The target was the ethyl tert-butyl ether degradation protein EthD from Hirsutella.

Target sequence: MPAIVMITYARSPDLQFNHSHYYSTHMPLCNQKWAKYGFQSWDVVEMTEDSPYALMCVMRWTSMEAYQKAMQEEGAEIMADIKNFTNVRPVALKGTVKEQWSAGK

Starting antibody Fv, with each chain numbered sequentially: VH: EVQLVESGGGLVQPGGSLRLSCATSGYTFTDYGVHWMRQAPGKGLEWVAGIVPSSGKKSHNQRFMDRFTISVDKSTSTAYMQMNSLRAEDTAVYYCARLTISFGVFPTFALDVWGQGTLVTVSS VL: DIQMTQSPSSLSASVGDRVTITCRASQDVMDFLNWYQQKPGKAPKLLIYYADKLQSGVPSRFSGSGSGTDYTLTISSLQPEDFATYYCQQSYDYPYTFGQGTKVEIK

The predicted pose of the binder on its target:
Amino acid sequence: MPAIVMITYARSPDLQFNHSHYYSTHMPLCNQKWAKYGFQSWDVVEMTEDSPYALMCVMRWTSMEAYQKAMQEEGAEIMADIKNFTNVRPVALKGTVKEQWSAGK
Amino acid sequence: EVQLVESGGGLVQPGGSLRLSCATSGYTFTDYGVHWMRQAPGKGLEWVAGIVPSSGKKSHNQRFMDRFTISVDKSTSTAYMQMNSLRAEDTAVYYCARLTISFGVFPTFALDVWGQGTLVTVSS
Amino acid sequence: DIQMTQSPSSLSASVGDRVTITCRASQDVMDFLNWYQQKPGKAPKLLIYYADKLQSGVPSRFSGSGSGTDYTLTISSLQPEDFATYYCQQSYDYPYTFGQGTKVEIK
Repeated sequence: MPAIVMITYARSPDLQFNHSHYYSTHMPLCNQKWAKYGFQSWDVVEMTEDSPYALMCVMRWTSMEAYQKAMQEEGAEIMADIKNFTNVRPVALKGTVKEQWSAGK
Repeated sequence: EVQLVESGGGLVQPGGSLRLSCATSGYTFTDYGVHWMRQAPGKGLEWVAGIVPSSGKKSHNQRFMDRFTISVDKSTSTAYMQMNSLRAEDTAVYYCARLTISFGVFPTFALDVWGQGTLVTVSS
Repeated sequence: DIQMTQSPSSLSASVGDRVTITCRASQDVMDFLNWYQQKPGKAPKLLIYYADKLQSGVPSRFSGSGSGTDYTLTISSLQPEDFATYYCQQSYDYPYTFGQGTKVEIK
């Protein structure tokens, strides 16, 4: 079953977030490290002002097991890079896709 | 039950070599990292090296340079540490442990199951 | 390398006492901080992970707290089986590093 993992960064007065590092270094590192583990796609979403989150990364995986394997095998280096773009401890929201519909199939 | 059992310790002369083994059972070997720690007599714990069994990806403490080499045999669910050019200061109990990841609020790593340890004594 | 400094190095306490052990990291480890218990002649045992999460099977008298660079292990009511050496360990960045240990002895 496909899985979605959303990495969230909460709004706060103290939030520091280096967007340039995130887009040009952190996310490409994820691509490089996770390409062979069923990592299918990601979207980085700048959230609207009424959201409790400032930014969210929506990741798509072939399965929850694929995500877990990728984290086990390559996650340590990626997590060590967090200090380079934010002072916020991220929260991972995750689940399996139960139903799907797409226009233009 | 998850078990890790170290073996291969013993008495060796300075400049000698030993190969430590970490036999694992009760879990899927390729789903977890295997890490080596050591503890000199009367001293604290020190991380030595780790390996991801499925990919063979290694990490090591630069303090030991190239003297210690970690490997796995997936067919026997066993990790190894080859120790070369041994010195008196390498005398310690060597532990292997499983590195687990917990998927709560955010992924985190911990050494959740340890072996009993194997003693390496480097002495003339 | 991230240095981990524990205090005290040792303490003496009686059964029933509240015991507090501190661990300071040389930089922010973002709660990637674990605590282990080691009895003489035995392997370490994981107690706490992610700063404050209790490992399965560990008694609830153990708790972890702290953030950033400063972390604490608390034993709310010391039991006879708790006389041991305790280590903190950061899992934020390689090399993983341990504190020097805190030995808890019978007063």

Every structure, gain, loss and tie described here was computed rather than measured.

## Step 1: Two light-chain tryptophans

Carrying light-chain Met30 to Trp and Tyr92 to Trp, the binder was predicted to engage the target far more weakly than its parent, the starting design. Met30, in CDR-L1, had rested against target Ile82 and Asn87, while Tyr92, in CDR-L3, had leaned on target Lys83 and hydrogen-bonded to its backbone. The bulkier rings may have crowded this patch, but the variant could not be placed reliably.

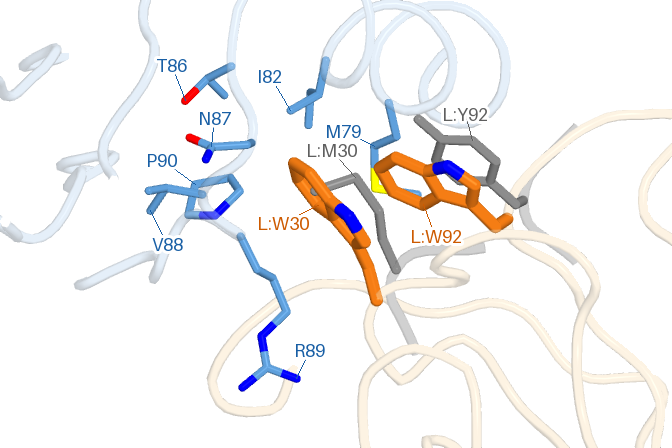
Light-chain Met30 to Trp and Tyr92 to Trp near target Met79, Ile82 and Asn87, with old side chains gray, new ones orange and target residues blue. Throughout, dashed lines are the polar contacts of just the one model drawn; the description keeps to bonds found in a majority of the models.

## Step 2: An aspartate and a tryptophan

For the variant with heavy-chain Val105 to Asp and light-chain Met30 to Trp, predicted affinity fell far below the parent's. Val105, in CDR-H3, had touched Val91 and made a backbone hydrogen bond with Ala92 on a target strand. The mutations put charge at a nonpolar contact and a rigid ring beside target Ile82. No dependable structure showed which mattered.

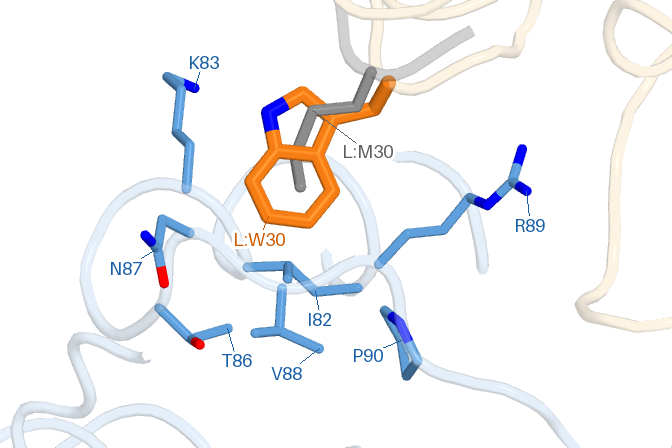
Light-chain Met30 to Trp beside target Ile82, Asn87 and Arg89.

## Step 3: Around target Arg89

Light-chain Asp31 to Asn with Tyr50 to Phe was modelled as highly unfavorable. Both original residues had contacted Arg89 in a target loop, Asp31 through a salt bridge. Asparagine kept roughly the same shape without the charge, and phenylalanine dropped a hydroxyl. The less polar pair may have suited arginine poorly, though its contacts remained unresolved.

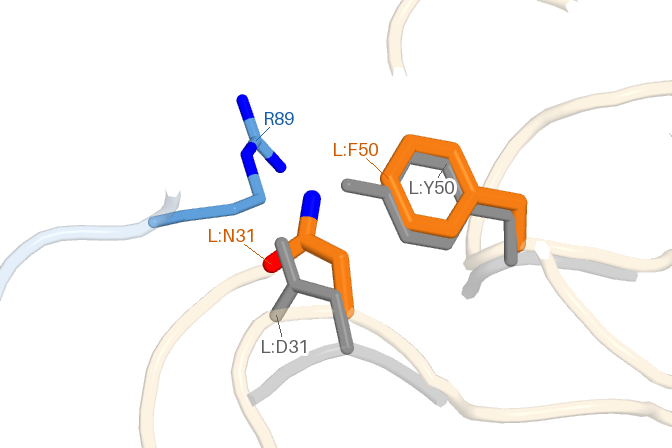
Light-chain Asp31 to Asn and Tyr50 to Phe around target Arg89.

## Step 4: Larger residues in three loops

The mutations were heavy-chain Val52 to Lys and Phe103 to Tyr, plus light-chain Met30 to Trp. The predicted effect was a much looser hold. Val52 had touched target Glu73, and Phe103 had covered Tyr67, Gln68 and Met71 on a target helix. Lysine might have paired with the glutamate, but no convincing complex emerged, and the loss could not be assigned to one mutation.

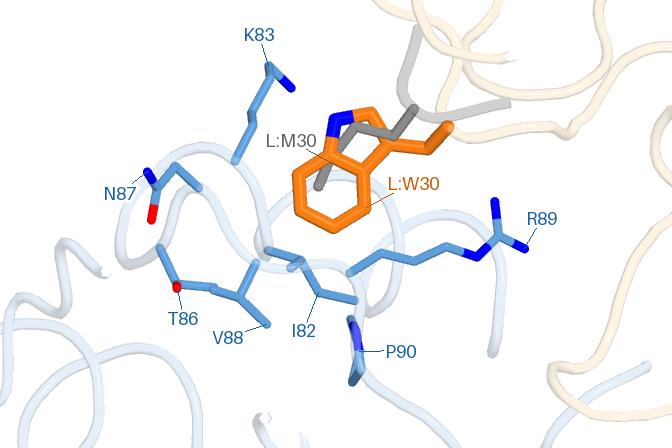
Light-chain Met30 to Trp with target Ile82, Lys83 and Asn87.

## Step 5: Three neighbors in CDR-H3

For heavy-chain Phe103 to Tyr, Gly104 to Val and Val105 to Asp, the calculation gave tighter binding. Tyr103 preserved the helix contacts and the backbone hydrogen bond to target Lys94, and now also packed against that lysine. Val104 lost glycine's hydrogen bond to Lys94 and found no lasting partner. Asp105 exchanged contact with target Val91 for a salt bridge to Arg89, keeping the backbone bond to Ala92.

The added packing and charge pairing plausibly outweighed the losses. Tyr103 and Asp105 had each appeared in a losing variant, both times alongside light-chain Trp30, so a poor combination need not condemn all its members. This triple mutant became the parent.

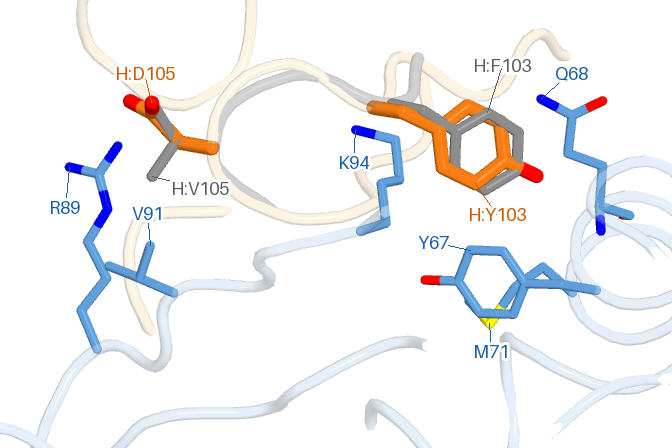
Heavy-chain Phe103 to Tyr and Val105 to Asp with target Tyr67, Met71, Arg89, Val91 and Lys94.

## Step 6: Serine, glutamate and tyrosine

With heavy-chain Tyr103 to Ser and Asp105 to Glu, plus light-chain Phe32 to Tyr, the modelled interaction was far weaker than the new parent's. Serine was probably too small to span target Tyr67, Met71 and Lys94. Glutamate lengthened the partner of target Arg89, and tyrosine added a hydroxyl near target Met79. Without a trustworthy structure, each remained a suspect.

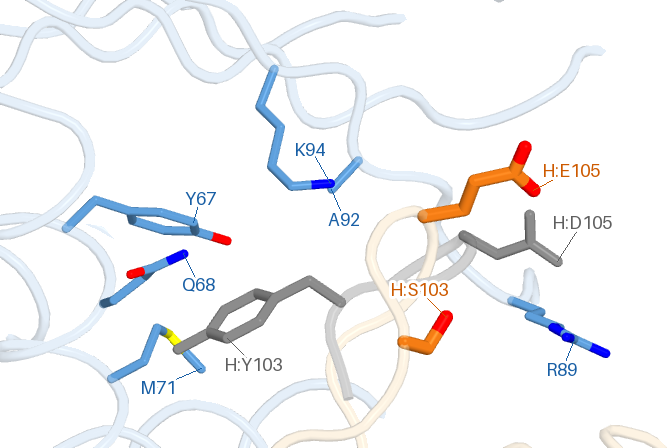
Heavy-chain Tyr103 to Ser and Asp105 to Glu, overlaid on the parent's pose near target Tyr67, Arg89 and Lys94.

## Step 7: A lysine and two tryptophans

For heavy-chain Val52 to Lys with light-chain Met30 to Trp and Tyr92 to Trp, expected affinity dropped steeply. In this parent, Val52 still met target Glu73, Met30 only grazed the target, and Tyr92 hydrogen-bonded to the backbone of target Ala80 and Lys83. Losing those bonds while adding bulk could explain the drop, although the variant's position was uncertain.

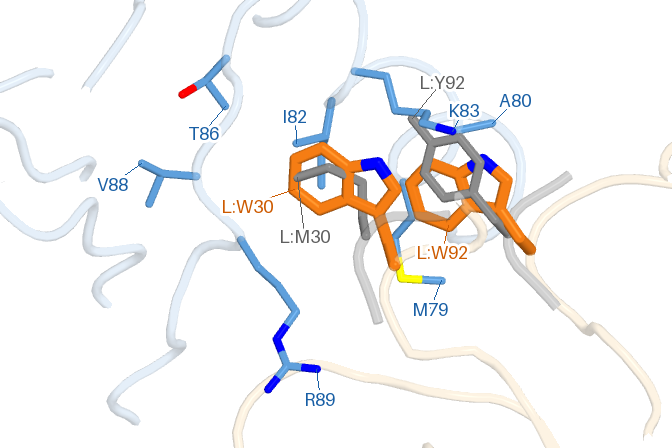
Light-chain Met30 to Trp and Tyr92 to Trp near target Ala80, Ile82 and Lys83.

## Step 8: CDR-H3 and CDR-L3

Heavy-chain Ile101 to Asn, with light-chain Asp93 to Gly and Tyr94 to Leu, was computed to be strongly unfavorable. Ile101 had lain against target Met71 and Gln72, while the light-chain pair had covered target Ala80 and Ala76. The new contacts could not be established, but a polar amide seemed a poor replacement for a hydrophobic side chain beside methionine.

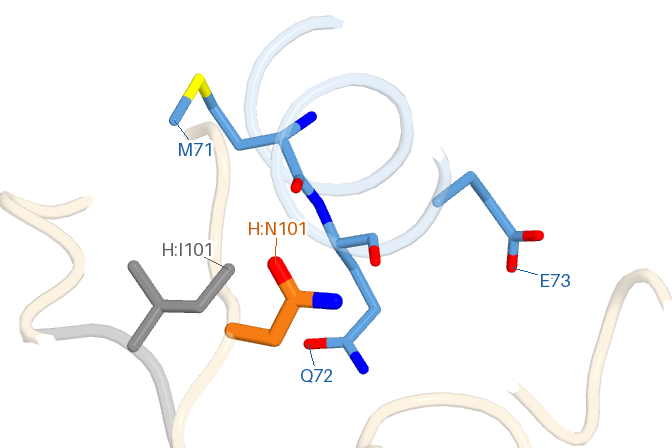
Heavy-chain Ile101 to Asn, placed on the parent's pose beside target Met71, Gln72 and Glu73.

## Step 9: Two arginines and an isoleucine

This step combined heavy-chain Phe106 to Arg and Pro107 to Ile with light-chain Asp52 to Arg. The predicted grip loosened greatly, leaving no clear bound arrangement. Phe106 had nestled among target Ile7, Met79, Ile82, Pro90, Val91 and Ala92, with Pro107 against Met71. Charge probably fitted that hydrophobic patch badly, and light-chain Arg52 may also have repelled nearby target Arg89.

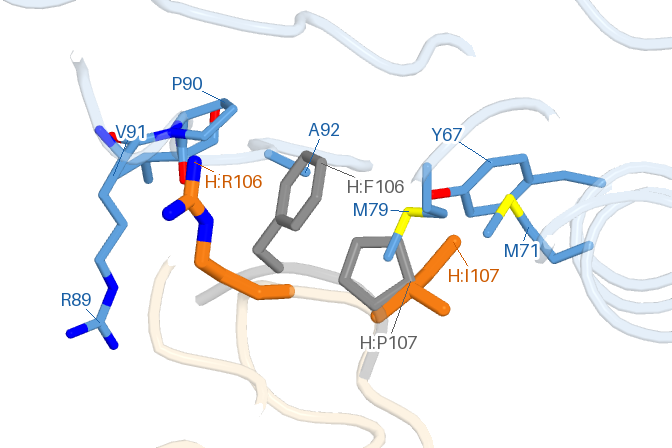
Heavy-chain Phe106 to Arg and Pro107 to Ile, overlaid on the parent's pose among target Met71, Met79, Pro90 and Val91.

## Step 10: Across the heavy-chain loops

Computed binding for heavy-chain Asp31 to Asn, Val52 to Ser and Pro107 to Tyr was much weaker. Asp31 had only brushed target Gln72, whereas Val52 and Pro107 had sat against target Glu73 and Met71. Replacing compact, rigid proline with a large aromatic residue may have distorted CDR-H3, but the model was too uncertain to show this.

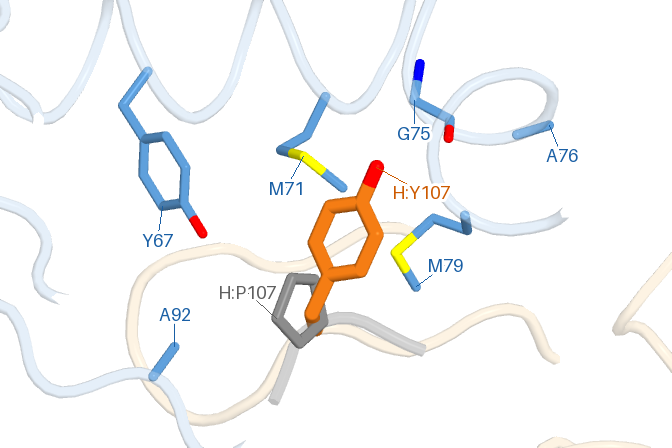
Heavy-chain Pro107 to Tyr, set on the parent's pose near target Tyr67, Met71 and Met79.

## Step 11: The tryptophan pair on the current parent

Taken together, light-chain Met30 to Trp and Tyr92 to Trp appeared to disfavor binding in the prediction. This time the contacts were readable. Trp30 spread across target Ile82 and the loop from Thr86 to Arg89, but Trp92 lost tyrosine's hydrogen bonds and merely skimmed target Met79 and Lys83.

Heavy-chain Phe106 also lost its packing with target Ile7, Val91 and Ala92. Extra contact at the edge apparently did not repay the disruption at the hydrophobic center.

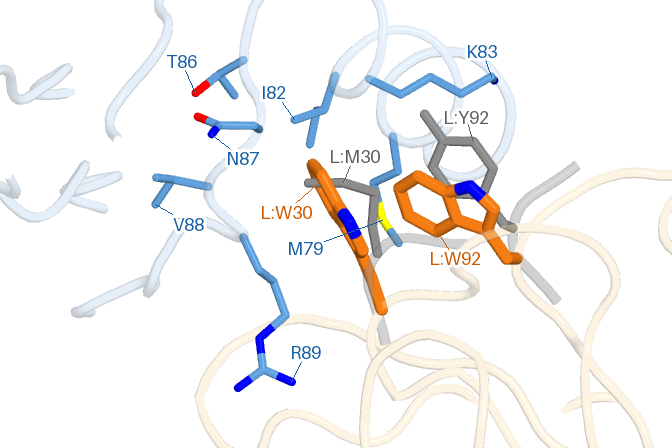
Light-chain Met30 to Trp and Tyr92 to Trp with target Met79, Ile82, Lys83 and Thr86 through Arg89.

## Step 12: Beside target Met71

Carrying heavy-chain Ile101 to Gln and Pro107 to Met, the binder formed a far weaker predicted interaction than the parent. Both original residues had pressed against target Met71. Glutamine added polarity and methionine released proline's backbone constraint, so packing and loop shape may both have suffered. No reliable complex was available to check.

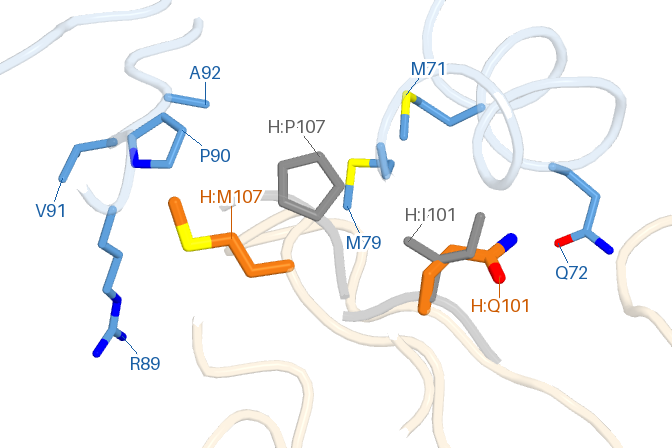
Heavy-chain Ile101 to Gln and Pro107 to Met, superimposed on the parent's pose near target Met71, Gln72 and Met79.

## Step 13: CDR-H2 and a light-chain ring

For heavy-chain Ser54 to Thr and Lys57 to Pro, with light-chain Phe32 to Leu, modelled affinity fell sharply. Ser54 had hydrogen-bonded to target Lys69 and Glu73, Lys57 had formed salt bridges with target Glu74 and Glu77, and Phe32 had touched target Met79. Removing Lys57 should have eased repulsion from target Lys33, but the bridges may have been worth more. The variant's placement remained unclear.

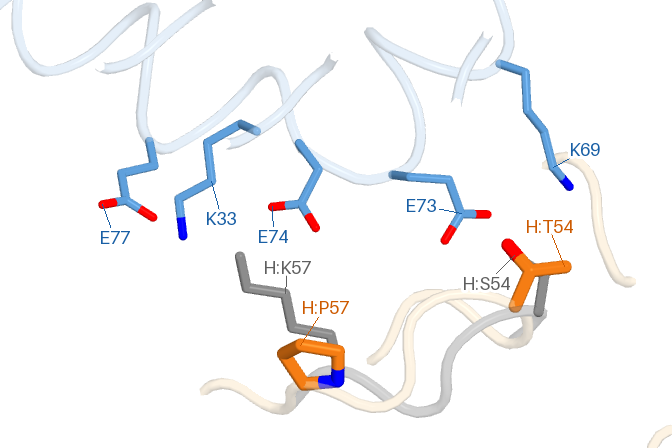
Heavy-chain Ser54 to Thr and Lys57 to Pro, laid on the parent's pose with target Lys33, Lys69, Glu73, Glu74 and Glu77.

## Step 14: Resizing two phenylalanines

Heavy-chain Phe106 to Leu with Phe109 to Trp was predicted to be very unfavorable. Leucine may have underfilled the patch around target Ile7, Ile82 and Val91, while tryptophan may have been too large against target Ala76. Neither idea could be checked against a settled structure, but keeping both positions hydrophobic was not enough.

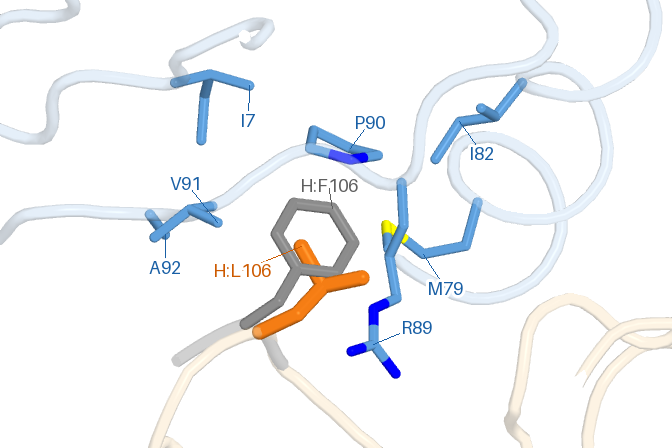
Heavy-chain Phe106 to Leu among target Ile7, Met79, Ile82 and Val91.

## Step 15: Arginines in CDR-H3

The changes were heavy-chain Tyr103 to Arg and Phe109 to Arg, and the computed hold became far looser. The rings had covered target Tyr67, Gln68, Met71, Lys94 and Ala76. Flexible, charged side chains probably could not reproduce that packing, especially beside the positive Lys94. No credible binding geometry emerged.

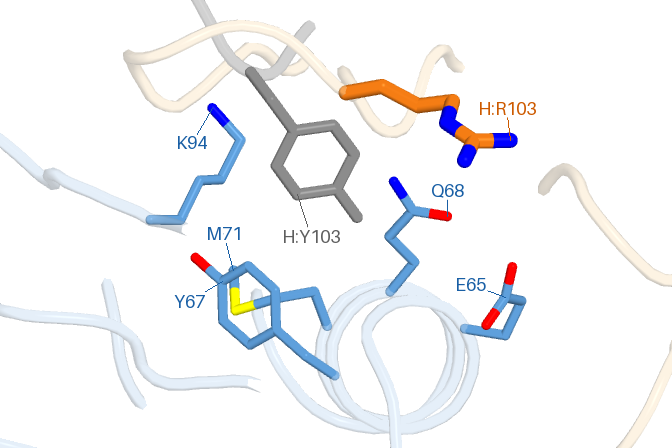
Heavy-chain Tyr103 to Arg, overlaid on the parent's pose beside target Glu65, Tyr67, Met71 and Lys94.

## Step 16: Two neighbors in CDR-L3

For light-chain Asp93 to Val and Tyr94 to Leu, computed binding was essentially unaltered. Val93 kept the contact with target Ala80, while Leu94 lost the one with Ala76. Elsewhere in the light chain, Met30 gained packing with target Lys83, Phe32 with target Ile82, and Tyr50 hydrogen-bonded to the backbone of target Pro90, perhaps compensating. The parent was retained.

Since Leu94 was tolerated here, the loss in step 8 more likely involved heavy-chain Asn101 or light-chain Gly93.

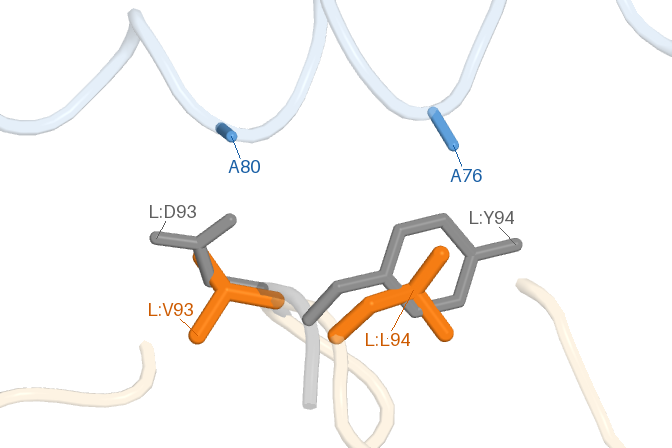
Light-chain Asp93 to Val and Tyr94 to Leu beside target Ala76 and Ala80.

## Step 17: A reversion and an arginine

As a pair, heavy-chain Tyr103 to Phe and light-chain Phe32 to Arg appeared to work against modelled binding. Phe103 kept the helix contacts and its backbone bond but stopped packing against target Lys94. Arg32 made only glancing contact with target Met79 and Ile82, nonpolar partners that probably suited a ring better.

Heavy-chain Phe106 also lost contact with target Ala92, and hydrogen bonds disappeared from heavy-chain Ser54 to target Lys69 and from light-chain Tyr92 to target Ala80. Neither mutation could be blamed alone.

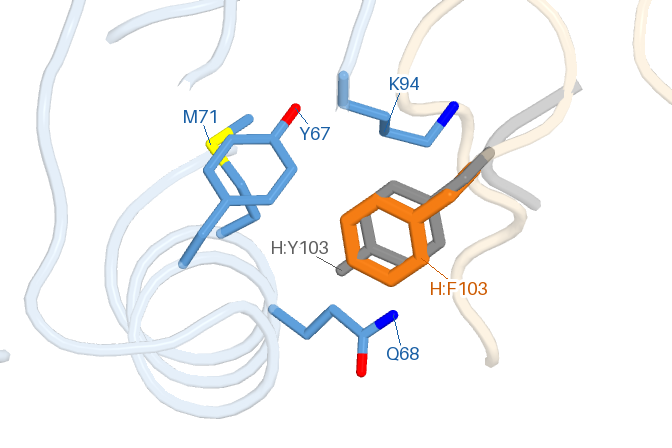
Heavy-chain Tyr103 to Phe with target Tyr67, Gln68, Met71 and Lys94.

## Step 18: Replacing two aspartates

With heavy-chain Asp105 to Pro and light-chain Asp31 to Gly, the predicted interaction was far stronger than the parent's. Both salt bridges to target Arg89 vanished. Pro105 retained the backbone hydrogen bond with target Ala92, and Gly31 scarcely reached the arginine.

New backbone hydrogen bonds linked heavy-chain Ser55 to target Glu73 and light-chain Asp28 to target Lys83, which light-chain Met30 now also rested against. Heavy-chain Ser54 lost its bond to Glu73. These contacts did not readily explain so large a gain. Proline may have steadied CDR-H3 while glycine let CDR-L1 adjust, but their effects were not separated. Both mutations were kept.

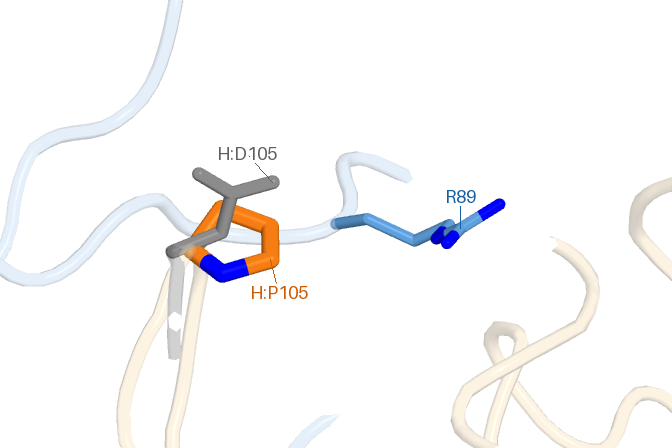
Heavy-chain Asp105 to Pro beside target Arg89.

## The resulting design

The best design came from step 18 and was predicted to bind far better than the start. It carried heavy-chain Phe103 to Tyr, Gly104 to Val and Val105 to Pro, plus light-chain Asp31 to Gly.

Final sequence: VH: EVQLVESGGGLVQPGGSLRLSCATSGYTFTDYGVHWMRQAPGKGLEWVAGIVPSSGKKSHNQRFMDRFTISVDKSTSTAYMQMNSLRAEDTAVYYCARLTISYVPFPTFALDVWGQGTLVTVSS VL: DIQMTQSPSSLSASVGDRVTITCRASQDVMGFLNWYQQKPGKAPKLLIYYADKLQSGVPSRFSGSGSGTDYTLTISSLQPEDFATYYCQQSYDYPYTFGQGTKVEIK

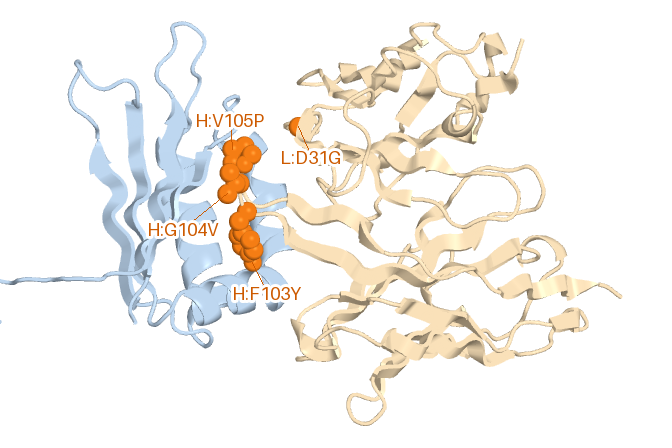
The whole final complex, with the target pale blue, the binder pale orange and side chains that differ from the start as orange spheres.

## What the predictions favored

The favored interface centered on heavy-chain CDR-H3. It had an aromatic Phe106 in the hydrophobic patch around target Ile7, Ile82 and Val91, and Tyr103 reaching from target Tyr67 to Lys94. Nonpolar Ile101 and Pro107 met target Met71, and Phe109 lay over target Gly75 and Ala76. At heavy-chain position 105, the backbone bond to target Ala92 persisted through valine, aspartate and proline, with proline in the best combination.

Around this center, the preferred designs kept heavy-chain Lys57 paired with target Glu74, a CDR-H2 serine bonded to target Glu73, light-chain Phe32 against a nonpolar surface and light-chain Tyr92 bonded to the target backbone near Lys83. Light-chain positions 93 and 94 accepted valine and leucine, and salt bridges to target Arg89 were dispensable in the proline and glycine combination.

The predictions disfavored combinations that put arginine in place of interface rings, shrank heavy-chain residues 103 or 106, made heavy-chain Val52 or Ile101 polar, replaced heavy-chain Pro107, or put tryptophan at light-chain positions 30 or 92. Because mutations always came in groups, these preferences remained inferences. Overall, the models favored well-fitted rings and preserved backbone hydrogen bonds over added bulk or charge.